User: What chemical problem does this site on the small ribosomal subunit protein bS16, from Gammaproteobacteria, pose for a 93-residue minibinder?

Target: MLKIRLSRLGRKKRPFYRVIVTNNLNSRDGKFIEKIGFFDPLKSKKSGIQLNIKRLNHWINFGAKVSKRVSYIIKRNISKDINEK

Starting binder: GEEEEEIEEKIFKKLAKEALDLFREEYKKNEESKSFKEVYKALEKFAKSSNGDIEGFFVLILLKLNENDFPRDFVKKMIKLLDKYEEELLKNQ

Co-folded model of the target and the binder:
């Protein structure tokens, strides 16, 4: 089952995440198909998220299941940008 | 479990219908906008081919709104629709 999920990096007080596409539930070992972005929760929303939009679109349309954590982060960051424009 | 998945599929179908209807209505008002037509087709294709992936659909809508310069009142309507269904999903947790 293809999934788009967060993979935690960084230290205890300096968390940093990769947005990855993986083929199984055991992505903790860092095994994944593709890195499509990152998320730094300590930075502002725009500078804290970087996503390859084309690859995200591709994998969503290919049937990859978006995790609730990825969906939530995207909703919060993108929705605020849209409303502020 | 299985009951939660049936509820999410029902919510997904309602969201997909309402979102596609909103895009269709706005396209009728603004026939010169290639963007409305292209986004409608992408969302329709996803809705037909997805297996109840409401989170993926939600994200796809947000990406399309961010990539395109849609009228502000339409964007607000769409965001309200997404908020409505996000709340409905949380009630069924």

Expert: The site is largely helical and mixes isoleucines, leucine and valine with lysines and small polar residues. A binder has to cover greasy side chains while leaving charged groups paired or in water. All structures and binding outcomes here are computed, not measured.

User: The binder's L60, in helix 3, only grazes the target's N57 and N61. What does L60Y do?

Expert: Predicted binding is about the same. The tyrosine hydrogen-bonds to the target's N61, but amid other shifts the binder's E55 loses its bonds to the target's S71 and K75, so gains and losses may cancel. The starting design remains the current lead.

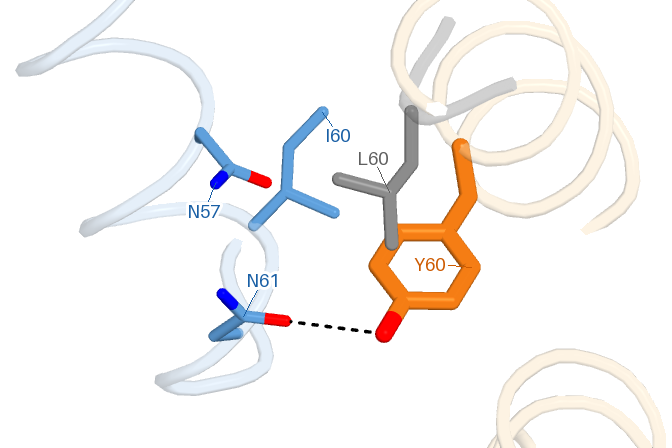
L60Y beside the target's N57, I60 and N61, with the old side chain gray, the new one orange and target residues blue. These views use one predicted model apiece and draw its polar contacts as dashes; the text counts only contacts that most of the models share.

User: And L60M, at the same lightly engaged position?

Expert: The computed effect is neutral again. Methionine just brushes the target's N61, suggesting that this position tolerates varied side chains. L60 stays.

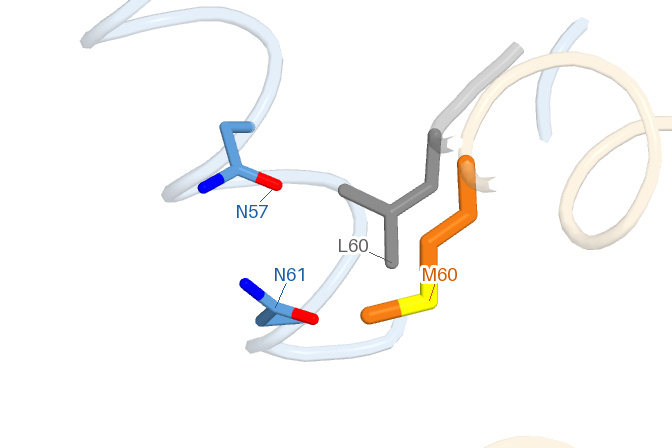
L60M with the target's N57 and N61.

User: In helix 4, the binder's E86 forms a salt bridge with the target's K75. What about E86Y?

Expert: This mutant is a better predicted binder and becomes the current lead. The ring lies against the target's Y72 and K75, probably suiting both an aromatic neighbor and the hydrocarbon stem of a lysine. Among other rearrangements, the binder's D83 now pairs with that lysine's charge, and its D53 with the target's K65.

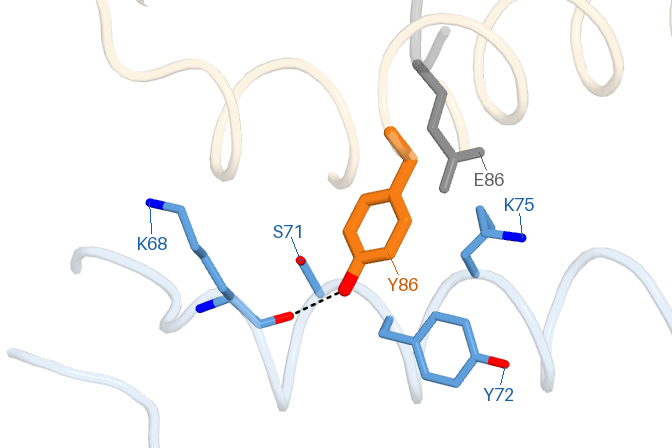
E86Y among the target's K68, S71, Y72 and K75.

User: The binder's last residue, Q93, rests against the target's K68. How does Q93E fare?

Expert: It makes no real difference to predicted binding and is not kept. Glutamate finds no lasting partner despite the nearby lysine, perhaps because a chain end is too mobile.

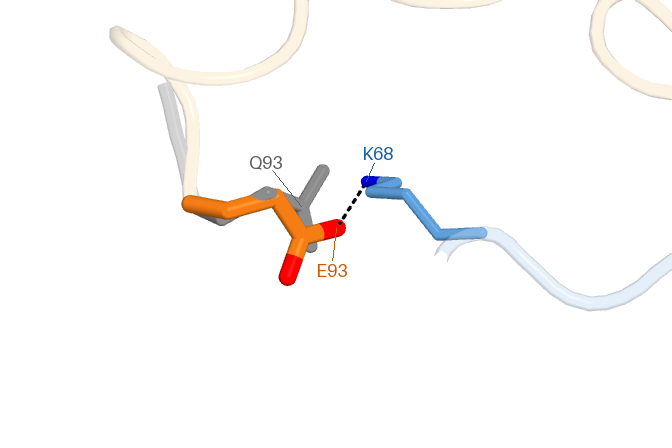
Q93E and the target's K68.

User: The binder's D53 and D83 form salt bridges with the target's K65 and K75, respectively. What if D53R and D83Q come together?

Expert: The pair is expected to hurt, so both aspartates stay. Arginine still touches the target's K65 and glutamine hydrogen-bonds to its K75, but neither offers a negative charge. Lost charge pairing is the likely cost, though the share of each mutation is unknown.

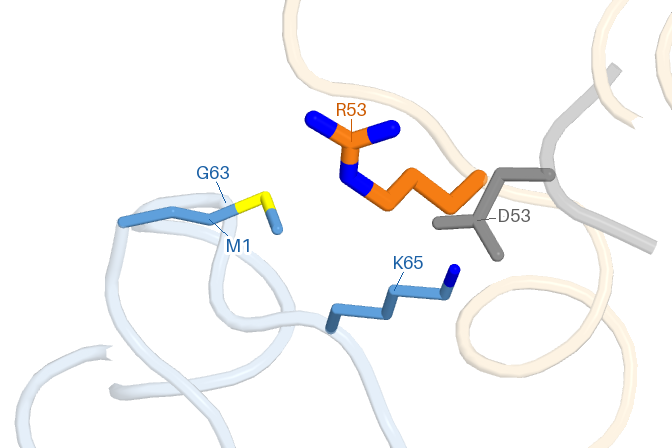
D53R near the target's M1, G63 and K65.

User: The binder's L62 contacts the target's I74, K75 and I78, while its L63 meets the target's L56 and N57. What happens with L62F and L63F?

Expert: Together they are predicted to weaken binding greatly, and are dropped. The mutant has no reliable bound arrangement, so its contacts cannot be read. Rigid rings may be too bulky where leucines fit, but either one could be responsible.

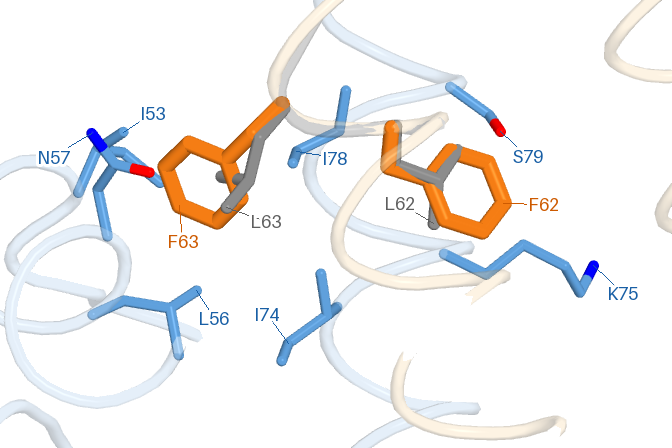
L62F and L63F overlaid on the earlier design's pose, with the target's L56, N57, I74, K75 and I78.

User: Next are G56A and V75A. The binder's G56 has no regular partner on the target, and its V75 touches the target's I82.

Expert: This combination is computed to be strongly favorable and becomes the current lead. A56 lightly touches the target's I60, A64 and V66, and A75 still reaches its I82. The binder's D53 trades its salt bridge for close contact with the target's K65 and a hydrogen bond to the backbone of V66.

The modest new contacts hardly explain so large a gain. Alanine may steady helix 3 better than glycine, and a smaller residue at 75 may let the surfaces settle together, but neither mutation is tested alone.

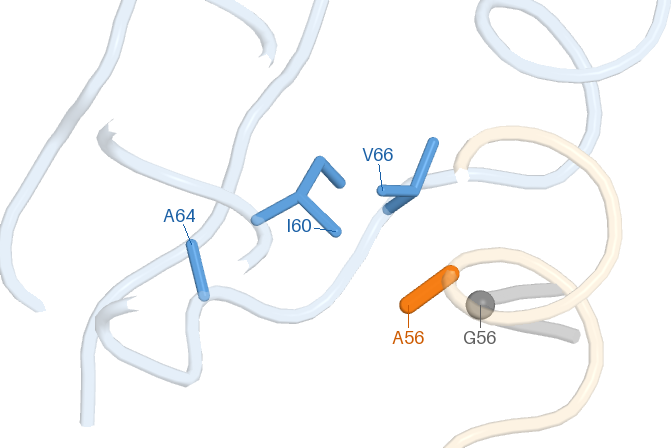
G56A facing the target's I60, A64 and V66.

User: The binder's E55 now lies along the target's V66, K68 and S71, with a salt bridge to K68. Its D83 pairs with the target's K75. What about E55V with D83V?

Expert: That mutant is a far poorer predicted binder, with no dependable placement on the target, and is set aside. Valine is short, uncharged and less suited to helices, so lost reach, charge pairing or helix stability could all contribute, at either position.

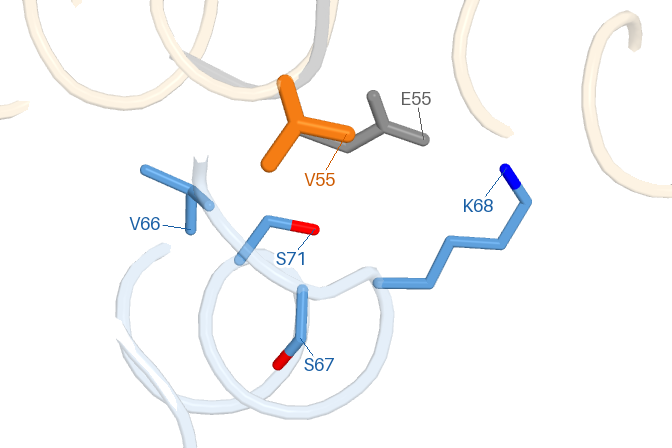
E55V superimposed on the earlier design's pose, with the target's V66, S67, K68 and S71.

User: In helix 1, the binder's E8 forms a salt bridge with the target's K68, and its L62 still meets the target's I74, K75 and I78. What do E8P and L62Q do?

Expert: They are computed to be unfavorable, leaving the current lead in place. Proline makes no persistent contact, and the binder's E55 also loses its bridge to the target's K68. Glutamine touches the target's K75 and hydrogen-bonds to S79, but gives up both isoleucines. Lost nonpolar contact, lost charge pairing or a proline-distorted helix could each explain this.

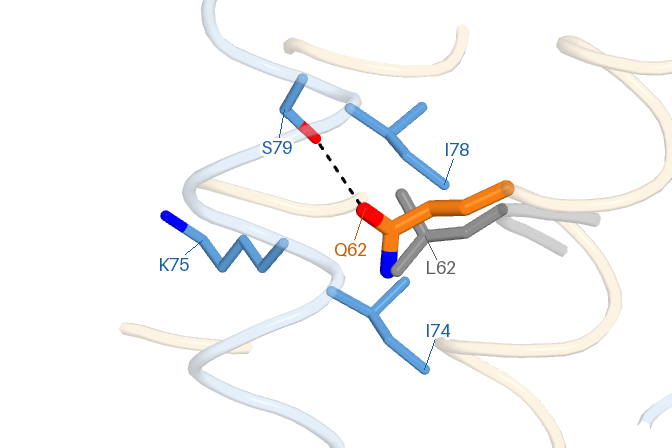
L62Q with the target's I74, K75, I78 and S79.

User: The binder's R72 hydrogen-bonds to the backbone of the target's I82 and lies against the like-charged K85. Its Y86 touches the target's Y72. How about R72Y plus Y86I?

Expert: Predicted binding weakens, so neither is kept. The new tyrosine rests on the target's I82 without the backbone bond, isoleucine contacts the target's Y72 and K75, and the binder's D69 pairs with the target's K85. Losing that bond or the ring at 86 may outweigh the relief of charge repulsion.

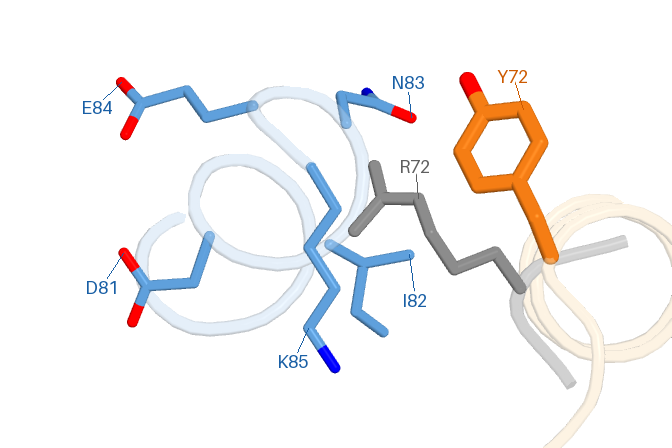
R72Y near the target's I82, N83, E84 and K85.

User: Back to the binder's E55, which contacts the target's V66, K68 and S71 and pairs with that lysine. What does E55Y give?

Expert: It is expected to help, and this mutant becomes the current lead. Tyrosine covers the same target residues without the salt bridge, while the binder's A56 settles against the target's V66 and its Y86 against the target's S71. A broad ring probably covers the valine and the lysine stem better. Charge at 55 thus appears dispensable, which leaves reach, helix stability or the loss of D83 as likelier explanations for the valine mutant.

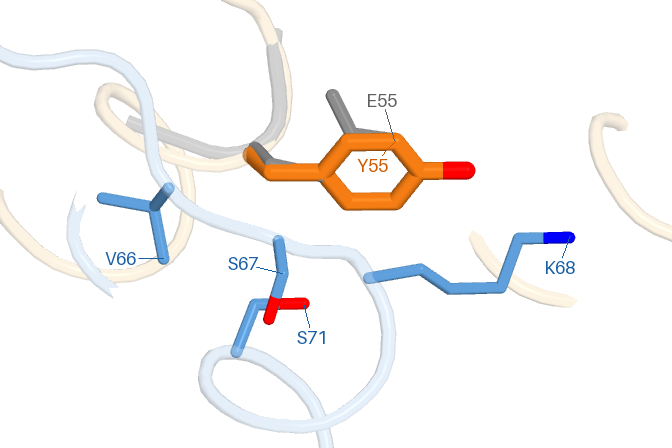
E55Y alongside the target's V66, S67, K68 and S71.

User: The binder's N66 sits against the target's I78. What about N66M?

Expert: Predicted binding hardly changes, so N66 stays. Methionine reaches the target's I53 as well as I78, but the extra nonpolar contact brings no clear benefit.

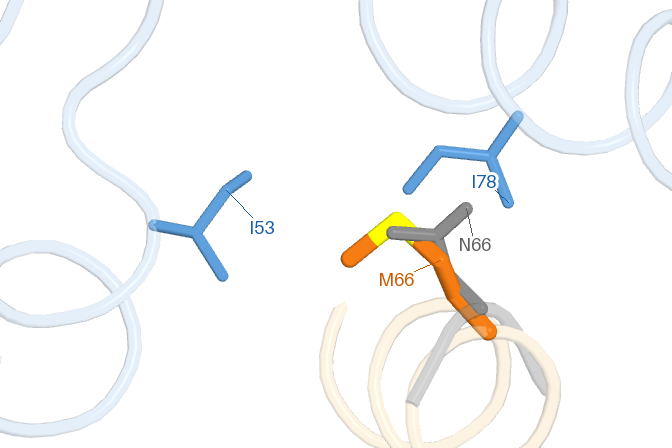
N66M with the target's I53 and I78.

User: The binder's K76 only skims the target's I82 and N83. How does K76Q do?

Expert: It is computed to be neutral and is not carried forward. Glutamine hydrogen-bonds to the target's N83, though such a bond may merely replace one with water.

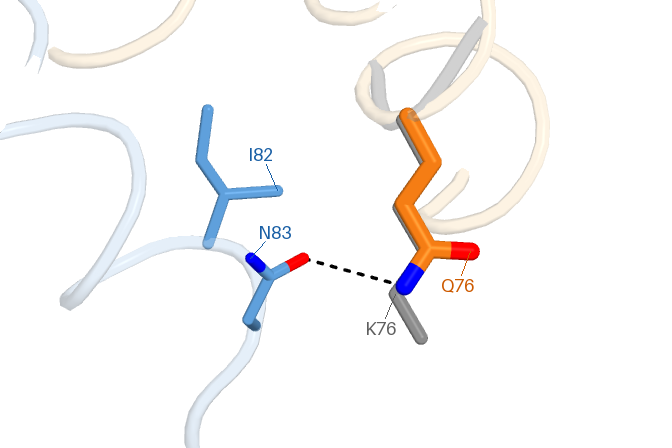
K76Q beside the target's I82 and N83.

User: And K76R, replacing that same glancing lysine?

Expert: Again the prediction is essentially unchanged. Arginine grazes the same target residues, consistent with a peripheral position, and K76 stays.

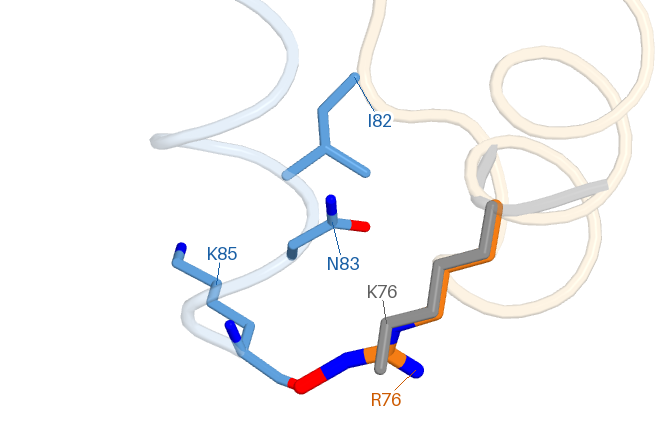
K76R near the target's I82, N83 and K85.

User: The binder's D53 touches the target's K65 and bonds to the backbone of V66, and its L65 leans on the target's I82. What happens with D53W and L65W?

Expert: The pair is expected to hurt severely and is discarded. No trustworthy complex emerges. Tryptophan cannot accept a hydrogen bond as aspartate does, and its bulk might crowd either site, but the two effects cannot be separated.

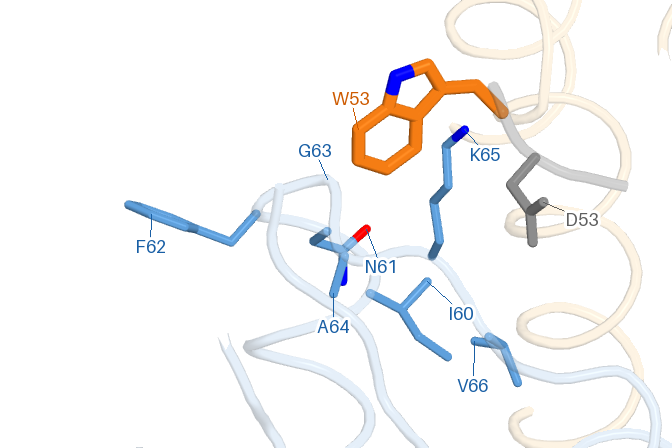
D53W placed on the earlier design's pose, with the target's A64, K65 and V66.

User: The binder's E67 hydrogen-bonds to the target's N57. What does E67Y do?

Expert: The mutant is neither a better nor a poorer predicted binder. The ring moves against the target's I53, apparently an even trade for the hydrogen bond. E67 stays.

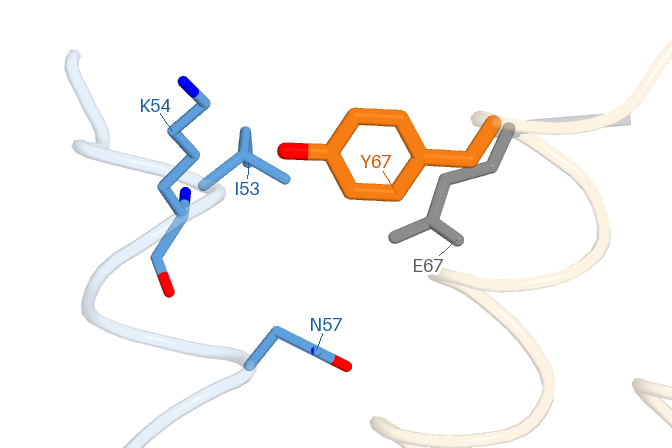
E67Y with the target's I53, K54 and N57.

User: What about K76R with I79L? The binder's K76 brushes the target's I82 and N83, and its I79 contacts the target's S79 and I82.

Expert: Predicted binding stays level, so neither is adopted. Arginine grazes the target's N83 and leucine keeps isoleucine's partners, while the binder's A75 slips away from the target's I82. Both mutations largely preserve the chemistry.

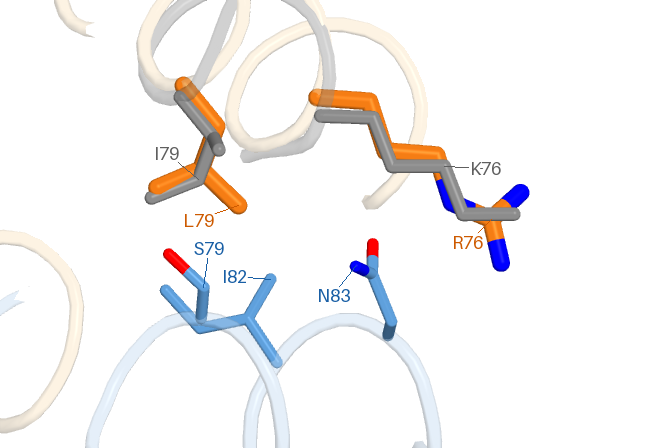
I79L and K76R with the target's S79, I82 and N83.

User: And I79L alone, at that contact with the target's S79 and I82?

Expert: No meaningful change is predicted, and I79 stays. Leucine holds both contacts, and the binder's A75 again loses the target's I82, suggesting that this small contact matters little.

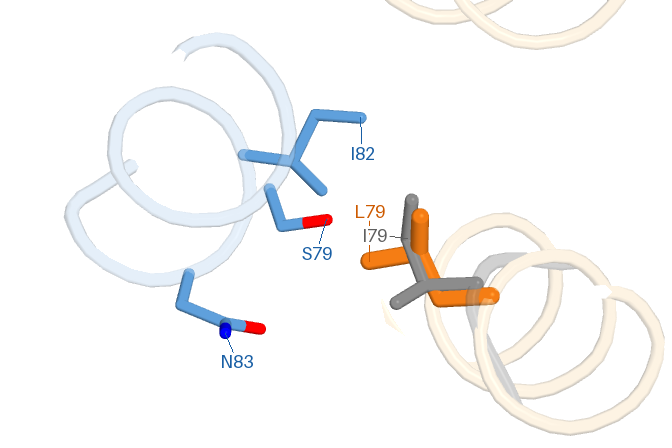
I79L beside the target's S79, I82 and N83.

User: The binder's G52, in a loop, has no settled target contact. What if G52K joins I79L, at the position facing the target's S79 and I82?

Expert: This too is computed to be neutral and is not kept. Lysine finds no stable partner, presumably staying in water, and leucine again fills isoleucine's role.

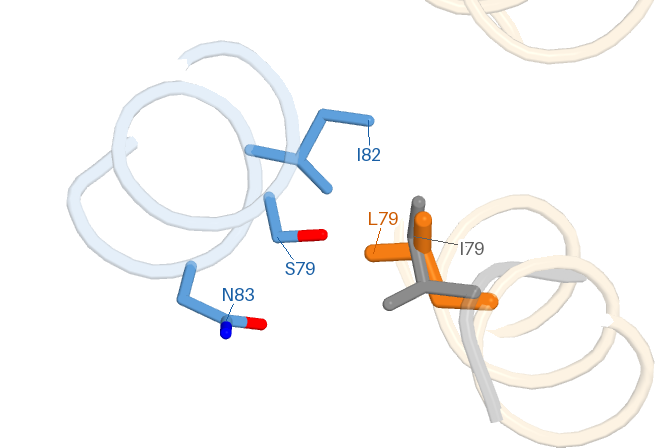
I79L, from the mutant with G52K, near the target's S79, I82 and N83.

User: Which design comes out best?

Expert: The one carrying E86Y, G56A, V75A and E55Y. It is a far better predicted binder than the start, with a confidently modelled interface.

Final binder: GEEEEEIEEKIFKKLAKEALDLFREEYKKNEESKSFKEVYKALEKFAKSSNGDIYAFFVLILLKLNENDFPRDFAKKMIKLLDKYYEELLKNQ

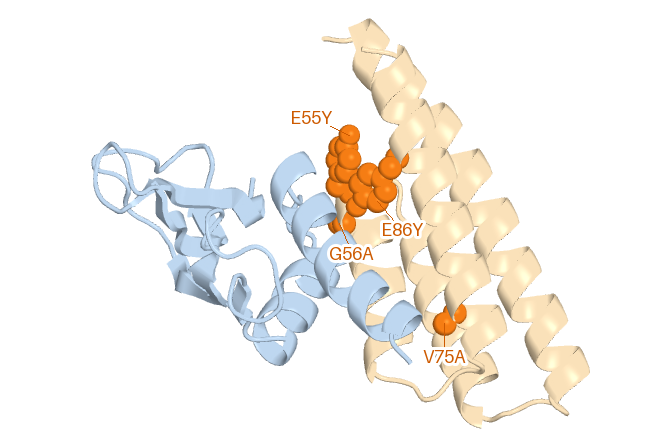
The whole final complex, with the target pale blue, the binder pale orange and side chains that differ from the start as orange spheres.

User: So what does this target want from a binder?

Expert: The predictions favor an aliphatic center on helix 3, where the binder's V59, L62 and L63 cover the target's I53, L56, I60, I74 and I78. The binder's L65 and I79 extend that cover to the target's I82, with leucine serving equally at 79.

They also favor tyrosines at binder positions 55 and 86, each helpful as a single mutation. Y55 lies across the target's V66, K68 and S71, while Y86 rests on the target's K75 and hydrogen-bonds to S71. Alanines at binder positions 56 and 75 are favored as a pair.

The polar contacts that appear worth preserving are the binder's D83 with the target's K75, and its D53 and R72 with the target's backbone at V66 and K85. Substitutions tried at binder positions 60, 66, 67, 76 and 93 have little predicted effect, even when they add a contact.

The predictions argue against large rings at binder positions 62 and 63 or 53 and 65, against replacing D83, and against a polar residue at 62 combined with proline in helix 1. Each warning comes from paired mutations, so it applies most firmly to the combinations tried.